Mutational analysis of a minibinder for UTP--glucose-1-phosphate uridylyltransferase

The target is a bacterial UTP--glucose-1-phosphate uridylyltransferase.

Target sequence: MSVKKAVIAVAGYGTRFLPATKAVPKEMLSVVNKPIVQHLVEEAVQSGIEDIILVTRSGSQAISDHFDSSRELEVHLEAQGKMDYCKIVQDIPKLASFAFVRQARHLPYGNGTPLLAARSFINPDEPIAFMFGDDLVLSETPCLKQLIDVYEKHQPAAVVAFQDVPREEVCHYGSPRMKPNTDPPEIEMIIEKPKPEEAPSTLAQLGRFILTPRVIDILETMGPRTGGELYLTDAIDILCKEHRVIAHTIEGHWHTTGDPLRYLITNVEYAVRDPDVGPGFVSYLKERFG

Starting binder sequence: SLRDDLREILEDQFGLDVDSDDFGFDGMDDFDAFVSAQWAFAVAFQASPSPEDFFNDPQPFRVFEVWADMTFDLLEELS

Predicted starting complex, target first:
Amino acid sequence: MSVKKAVIAVAGYGTRFLPATKAVPKEMLSVVNKPIVQHLVEEAVQSGIEDIILVTRSGSQAISDHFDSSRELEVHLEAQGKMDYCKIVQDIPKLASFAFVRQARHLPYGNGTPLLAARSFINPDEPIAFMFGDDLVLSETPCLKQLIDVYEKHQPAAVVAFQDVPREEVCHYGSPRMKPNTDPPEIEMIIEKPKPEEAPSTLAQLGRFILTPRVIDILETMGPRTGGELYLTDAIDILCKEHRVIAHTIEGHWHTTGDPLRYLITNVEYAVRDPDVGPGFVSYLKERFG
Amino acid sequence: SLRDDLREILEDQFGLDVDSDDFGFDGMDDFDAFVSAQWAFAVAFQASPSPEDFFNDPQPFRVFEVWADMTFDLLEELS
């Protein structure tokens, strides 16, 4: 079965970015000249996704408005003869078929929760792509496309993306141990935020997944950790004991936007590599700093 | 200052009332001011007929300069 539907988790408050994110979701902050969420949507579309469910936080319309038609703005731009801008505005809603689902406030906190919120819009045997709202991947082949290709070739119960990180950083992420003698590698177990000395590997889970609906059943049954969050990693740990779960080490560079420093670094990395902005940006940096 | 240059850009190039209660430019911290600069850069870049025209036109190029300088000031502050 082909993967044509994606769920994108954009329901977080971005508290590390306060006060900037008081009124605006973190995923509406731009990297170079486009919102983070648009970079994610474009990666999904470039990977063959046709239907996108954006799981948003209650009380915010910024993301849904961004992907909605803006007829008033279109008329204004047409009246001024700015047809190139009018087309840019018109094309955003046409990127994919969009659904917007608010993450209900009574649901547990956690990165697995957006899948519960979207459950009713996922067919019983339909594989889906799942993306975290604060992870960007800079790559020649879109990251999600890499995972979809693995899924289509091997038909596992899930494909999970990883990148090798310094061992002292593994404590921020899910980290797996692989089954011996599997090619492509299959997950034996995975631990969310292990202590560095307890980490099973130096691979860190990033926010790209191909998931079968069984993972959502597991999330519903297991519930959040005592006093904690509902982690997708914990559901994957259960899943990999029942079925094959393939680990894919990405070809590309994972650039998180999870805190202000890393967000600024990501902006620089994207700017220098942007075909339109990069040459001017690099020239300015050499003159200013070099 | 970069903050003074940004105010000038927002007022003169974009026609914004930066002192309005809805905007409150003087009350912004450095990161909020940077977000405003990034918005101005994105708009000015898309308004230019081409990247070459953008980087050769002093007015939109000044927006880029302010954005780039604020980016590196914040990186140094946060690093």
């Amino acid at each position: 079965m082909s993967v044509k539907k994606a769920v994108i988790a954009v329901a977080g408050y971005g508290t590390r970015f306060l006060p900037a994110t008081k009124a605006v979701p973190k995923e509406m902050l731009s990297v170079v000249n486009k919102p983070i969420v648009q970079h994610l949507v474009e990666e999904a579309v470039q990977s063959g996704i046709e239907d996108i469910i954006l799981v948003t936080r209650s009380g915010s319309q910024a993301i849904s408005d961004h992907f909605d038609s803006s007829r008033e703005l279109e008329v204004h731009l047409e009246a001024q003869g700015k047809m190139d801008y009018c087309k840019i505005v018109q094309d955003i809603p046409k990127l994919a078929s969009f659904a917007f689902v608010r993450q209900a406030r009574h649901l547990p906190y956690g990165n697995g929760t957006p899948l519960l919120a979207a459950r009713s819009f996922i067919n019983p045997d339909e594989p889906i792509a799942f993306m975290f709202g604060d992870d960007l991947v800079l790559s020649e082949t879109p990251c999600l496309k890499q995972l979809i290709d693995v899924y289509e070739k091997h038909q596992p119960a899930a494909v999970v993306a990883f990148q090798d990180v310094p061992r002292e950083e593994v404590c921020h992420y899910g980290s797996p141990r692989m089954k011996p003698n599997t090619d492509p590698p299959e997950i034996e177990m995975i631990i969310e935020k292990p202590k560095p000395e307890e980490a099973p590997s130096t691979l860190a889970q990033l926010g790209r997944f191909i998931l079968t609906p069984r993972v959502i059943d597991i999330l519903e049954t297991m519930g959040p950790r005592t006093g904690g969050e509902l982690y997708l990693t914990d559901a994957i740990d259960i899943l990999c004991k029942e079925h094959r779960v393939i680990a894919h080490t990405i070809e590309g560079h994972w650039h998180t936007t999870g805190d202000p420093l890393r967000y600024l670094i990501t902006n620089v990395e994207y700017a220098v590599r942007d075909p339109d902005v990069g040459p001017g940006f690099v020239s300015y940096l050499k003159e200013r700093f070099g | 200052s970069l903050r003074d240059d940004l105010r000038e850009i927002l007022e003169d190039q974009f026609g914004l009332d930066v002192d309005s209660d809805d905007f409150g430019f003087d009350g912004m911290d450095d990161f909020d001011a940077f977000v405003s600069a990034q918005w101005a850069f994105a708009v000015a870049f898309q308004a230019s007929p081409s990247p070459e025209d953008f980087f050769n036109d002093p007015q939109p190029f000044r927006v880029f300069e302010v954005w780039a300088d604020m980016t590196f000031d914040l990186l140094e502050e946060l690093s």

All structures and binding effects here are computed rather than measured, and may be mistaken.

With F55Y, the starting design, our first template, is predicted to remain the better binder. Binder Phe55, in helix 3, lies against target Val277 and Gly280, whereas the mutant cannot be placed reliably on the target. The added hydroxyl may be poorly suited to this nonpolar patch. Phe55 stays.

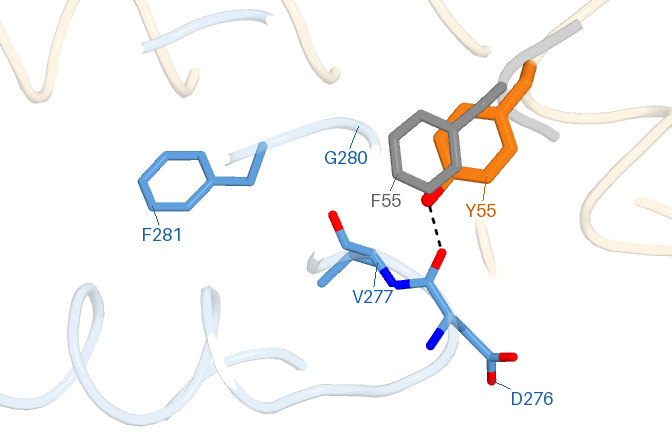
F55Y near target Asp276, Val277, Gly280 and Phe281, with the old side chain gray, the new one orange and the target residues blue. The close-ups each come from a single predicted structure, whose polar contacts are dashed; the text follows the consensus of the predictions, so the two can differ.

Mutant A68V shows a large predicted gain in affinity. In binder helix 4, Ala68 touches target Tyr284, while valine reaches target Phe281 as well. Its extra methyl groups probably fill space beside the two rings, outweighing the contact that binder Phe72 loses with Phe281. This mutant becomes the template.

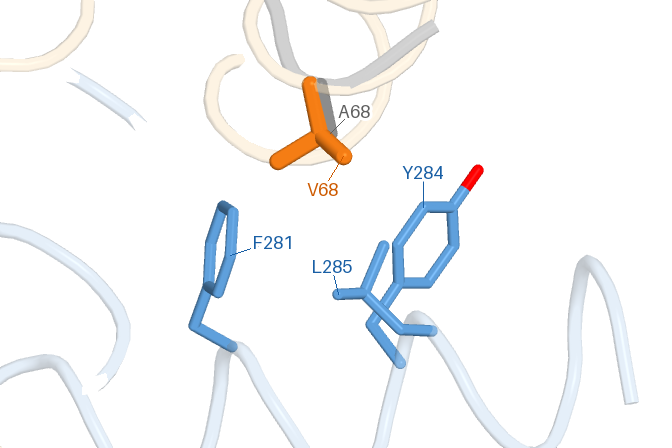
A68V beside target Phe281, Tyr284 and Leu285.

For binding to the target, P51A is predicted to be inconsequential. Alanine rests against target Asp276 just as the proline in binder helix 3 does, and binder Asp32 picks up a contact with target Pro19. The proline ring itself thus seems dispensable, but the template is left as it is.

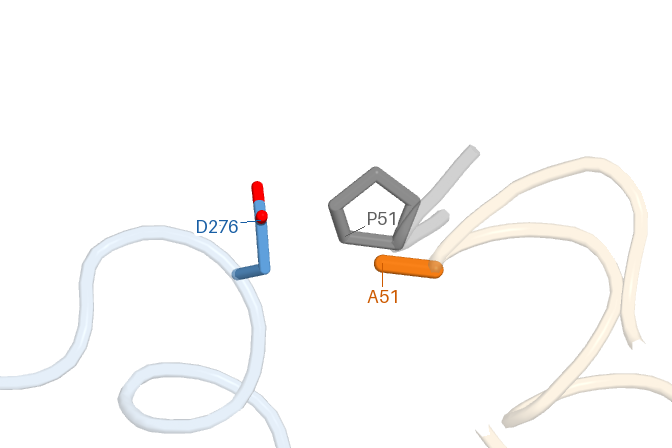
P51A beside target Asp276.

If the binder undergoes F45L+P51A+F64Y, its complex is expected to form far less readily. In the template, binder Phe45 meets target Asp276 and Val277, and binder Phe64 meets target Phe281 and Tyr284. The mutant has no dependable binding geometry. Since P51A alone is tolerated, suspicion falls on the smaller side chain at 45 or the new hydroxyl at 64, though their effects cannot be separated. None of the three is kept.

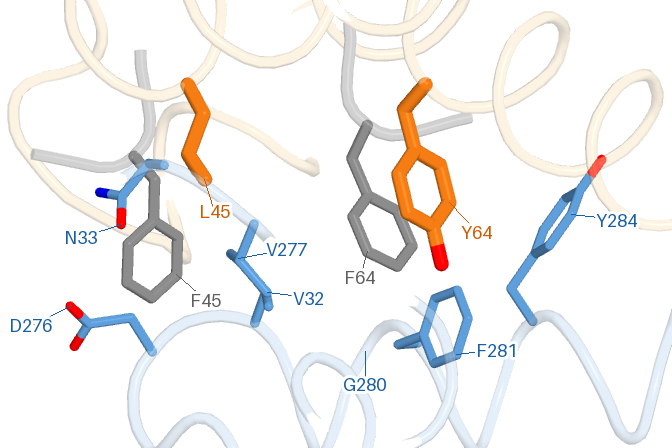
F45L and F64Y among target Val32, Asp276, Val277, Phe281 and Tyr284.

With L78Y, the template is predicted to be outperformed. Binder Leu78, near the end of helix 4, contacts target Pro260 and Leu261. Tyrosine keeps both and extends to target Leu264, so its broad ring probably covers more of this hydrophobic helix face. L78Y joins A68V in the template.

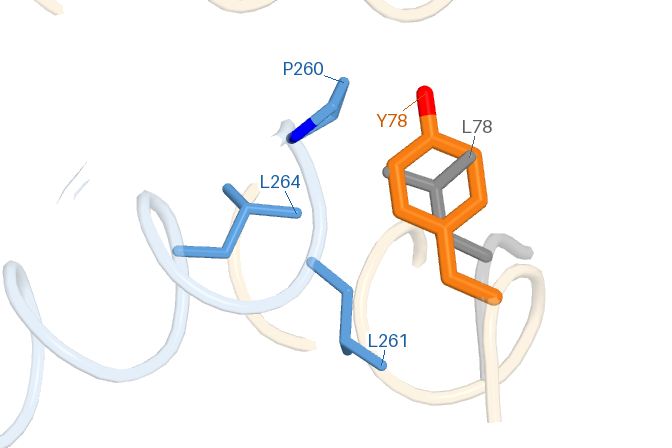
L78Y against target Pro260, Leu261 and Leu264.

Mutant D32E+F45W+Q46M gives a computed gain in affinity. All three positions lie in binder helix 2. Asp32 only grazes target Pro19 and Ala20, while the longer glutamate settles against them. Trp45 keeps the contacts with target Asp276 and Val277, although binder Phe55 loses its own with Val277. Binder Gln46 skims target Asn33, Tyr85 and Ile88, whereas methionine, flexible and nonpolar, sits firmly against the latter two. Closer packing plausibly explains the gain, but no single mutation can take the credit. All three enter the template.

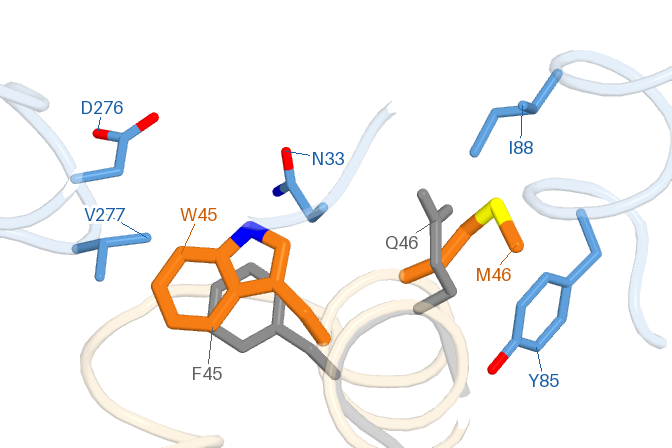
F45W and Q46M with target Asn33, Tyr85, Ile88, Asp276 and Val277.

For predicted binding, F55I is very harmful. Binder Phe55 now rests on target Gly280, and isoleucine finds no lasting contact. Binder Pro51 also leaves target Asp276, and new contacts from binder Asp29 to target Pro19 and from binder Phe64 to Gly280 do not compensate. Glycine leaves the helix backbone exposed, and a flat ring may cover it better than a shorter, branched side chain. The mutation is discarded.

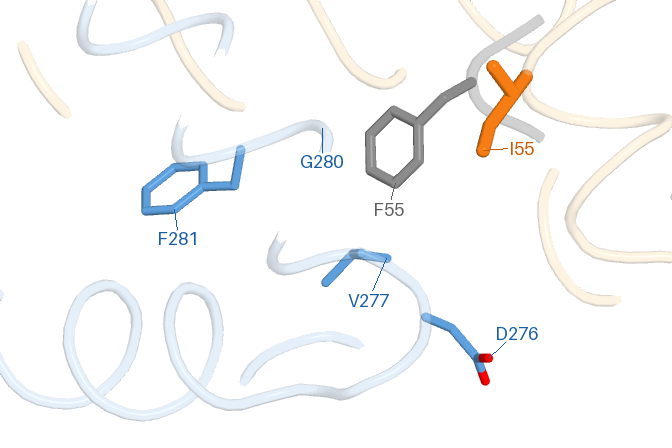
F55I near target Asp276, Val277, Gly280 and Phe281.

If the binder undergoes V35L, the complex is expected to form about as readily. Leucine in binder helix 2 keeps valine's contact with target Leu29 and adds target Tyr263, but binder Phe34 loses that same tyrosine. One contact appears to be traded for another, and the template retains Val35.

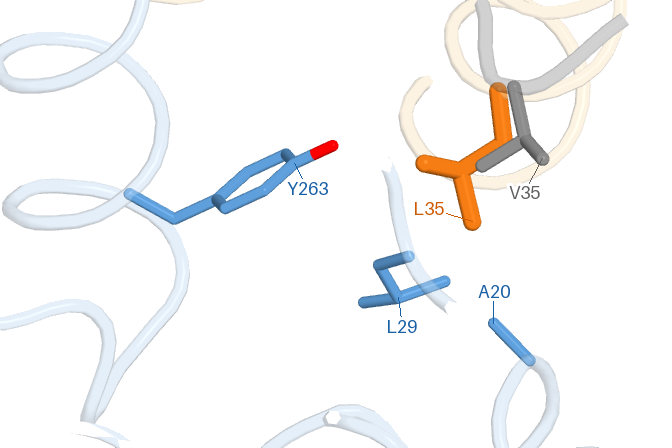
V35L with target Ala20, Leu29 and Tyr263.

With D12N, the template is roughly matched in modelled affinity. Position 12 is in binder helix 1, where neither aspartate nor asparagine engages the target consistently. Removing a charge away from the interface presumably matters little, and the mutation is not adopted.

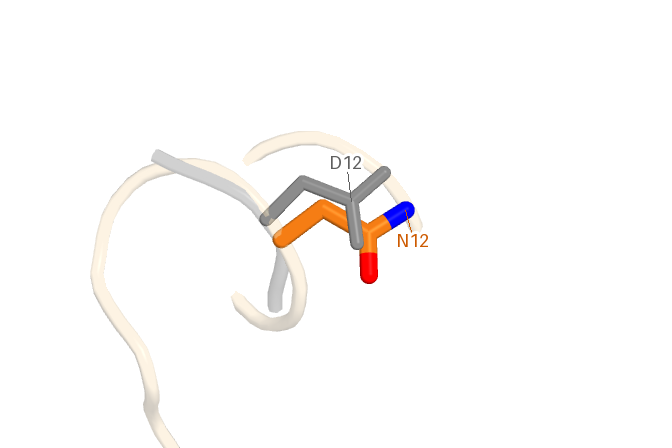
D12N, with no target residue near enough to be drawn.

Mutant V43T+F61Y+T71K shows a large predicted loss in affinity. Binder position 43 gives up a backbone hydrogen bond to target Tyr85, while either ring at 61 merely brushes target Tyr284. Binder Thr71 lightly touches target Leu264 and Val268; lysine lies against Val268 and hydrogen bonds to target Asn267.

Neighboring contacts shift too. Binder Ala47 leaves Tyr85 for a backbone hydrogen bond to target Lys82, binder Ser48 bonds to Tyr85 instead, and binder Phe34 loses target Tyr263. Crowding a charge into nonpolar surroundings may be costly, but the cause is not isolated. New hydrogen bonds do not guarantee improvement, and the template stands.

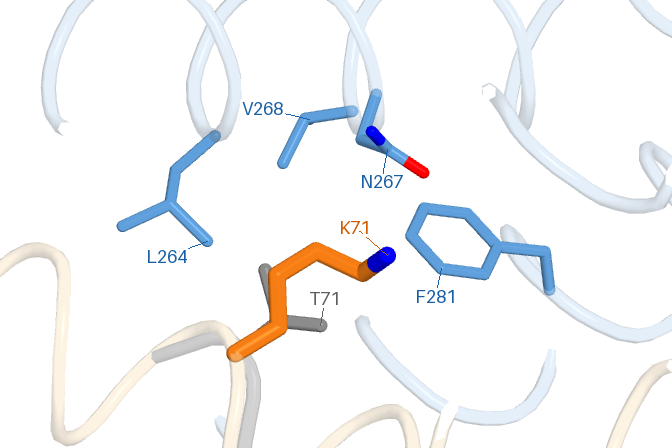
T71K among target Leu264, Asn267, Val268 and Phe281.

For binding to the target, M46I+F64L+V68W is predicted to be severely damaging. In the template, binder Met46 covers target Tyr85 and Ile88, while binder Phe64 and Val68 share target Phe281 and Tyr284. No trustworthy complex emerges for the mutant. Tryptophan may overfill the space that suits valine, though the other two mutations could also cost packing. All three are dropped.

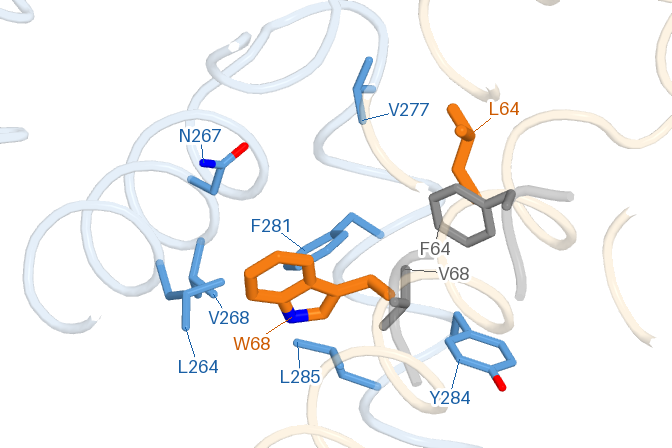
V68W and F64L, laid onto the template's pose, near target Val268, Val277, Phe281, Tyr284 and Leu285.

If the binder undergoes F41Y+V43F+F55E, the complex is expected to form much less readily. Binder Phe41 normally sits against target Val32 and Val277, binder Val43 makes its backbone bond to target Tyr85, and binder Phe55 covers target Gly280. The mutant's placement is uncertain, so its contacts offer no explanation. A hydroxyl between valines, extra bulk at 43 or a carboxylate near target Asp276 could each contribute. The template is unchanged.

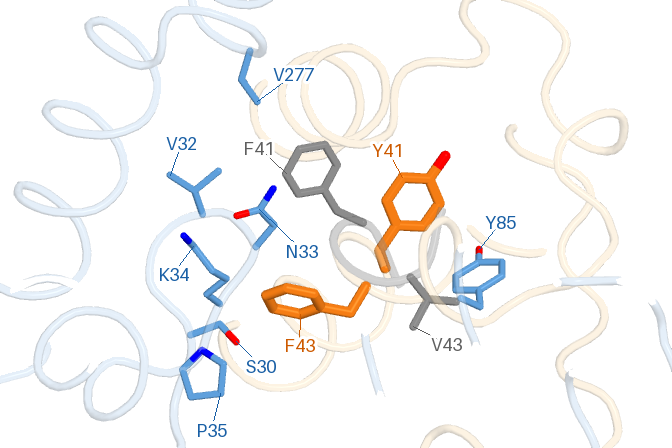
F41Y and V43F, laid onto the template's pose, near target Val32, Asn33, Tyr85 and Val277.

With P51N, the template is predicted to remain by far the better binder. Binder Pro51 touches target Asp276, but the asparagine mutant adopts no well-defined position on the target. Because alanine is tolerated here, loss of the ring is an unlikely explanation. The site more probably needs a compact, nonpolar residue, and proline stays.

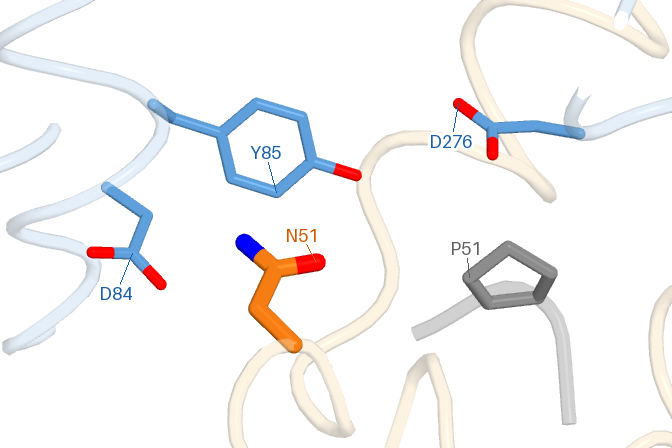
P51N, laid onto the template's pose, near target Asp84, Tyr85 and Asp276.

Mutant F55G suffers a large loss in computed affinity. Glycine removes the binder side chain that covers target Gly280, and the complex can no longer be modelled with confidence. Helix 3 may also loosen, but the losses with tyrosine and isoleucine suggest a specific need for a flat, wholly nonpolar ring. Phe55 is retained.

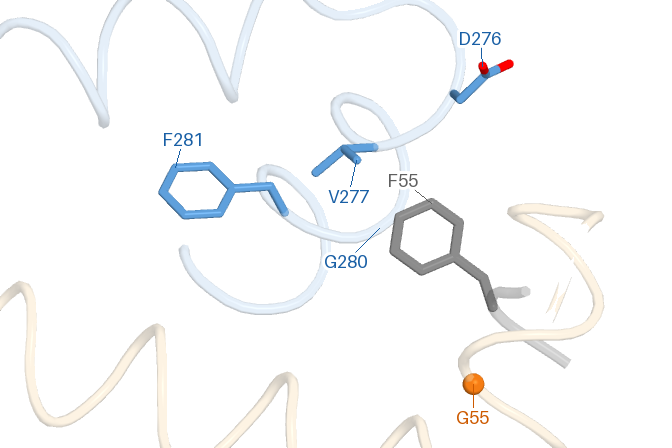
F55G near target Asp276, Val277, Gly280 and Phe281.

For predicted binding, F34Q makes little difference. Phe34, in binder helix 2, contacts target Tyr263 and Leu264, while glutamine keeps only Leu264. Binder Phe31 and Thr71 both gain contact with that leucine, which may offset the missing ring. The mutation is not carried forward.

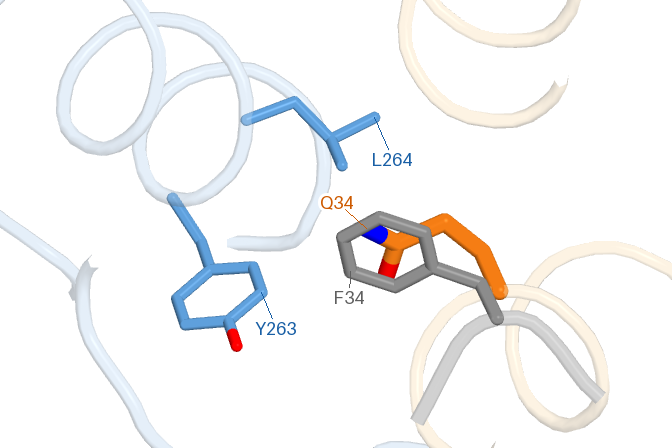
F34Q beside target Tyr263 and Leu264.

If the binder undergoes Q38Y, its complex is expected to form far less readily. Gln38, in binder helix 2, lies against target Ser30 and hydrogen bonds to target Asn267 and the backbone of target Val32. The mutant yields no reliable bound arrangement. A bulky, rigid tyrosine probably cannot reproduce the bonds of the slender amide, so glutamine stays.

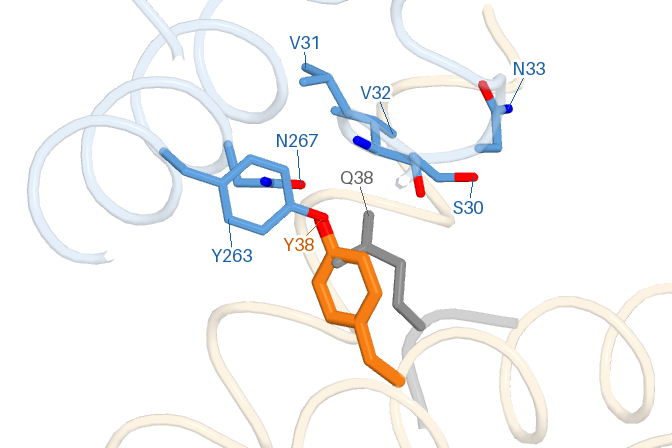
Q38Y, laid onto the template's pose, near target Ser30, Val32, Tyr263 and Asn267.

The best design overall is D32E+F45W+Q46M+A68V+L78Y, which has a confidently modelled interface and is predicted to bind far better than the starting design.

Final binder sequence: SLRDDLREILEDQFGLDVDSDDFGFDGMDDFEAFVSAQWAFAVAWMASPSPEDFFNDPQPFRVFEVWVDMTFDLLEEYS

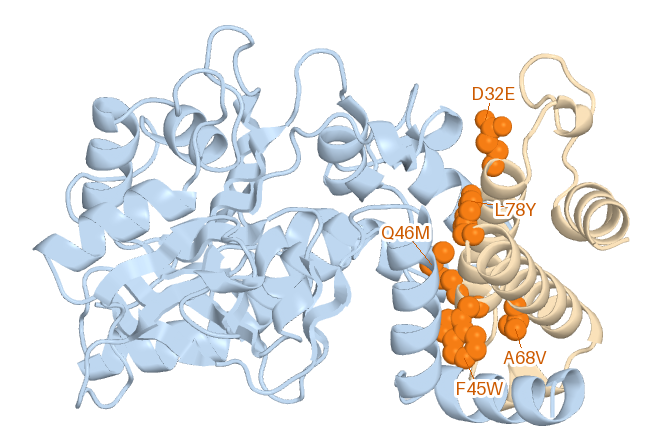
The whole final complex, with the target pale blue, the binder pale orange and the side chains that differ from the start as orange spheres.

For this target, the predictions favor a broad hydrophobic face built from binder helices 2 and 4. In helix 4, Phe64, Trp67 and Val68 gather around target Phe281, with valine clearly preferred to alanine at 68, and Tyr78 improves on leucine against target Pro260, Leu261 and Leu264. In helix 2, the long Glu32, aromatic Trp45 and nonpolar Met46 are favored as a set. Binder Phe31, Phe41, Phe72, Leu74 and Leu75 supply further packing, and binder Asp69 forms a salt bridge with target Arg288, though none of these is tested alone.

The predictions also favor a hydrogen-bonding glutamine at binder position 38, proline or alanine at 51, and phenylalanine at 55. Positions 12, 34 and 35 each tolerate the one substitution tried. They weigh against tyrosine at 38, asparagine at 51 and every tested replacement of Phe55. Less certainly, since the evidence comes from combined mutations, they discourage a very large residue at 68 and new hydroxyls or charges within the hydrophobic face.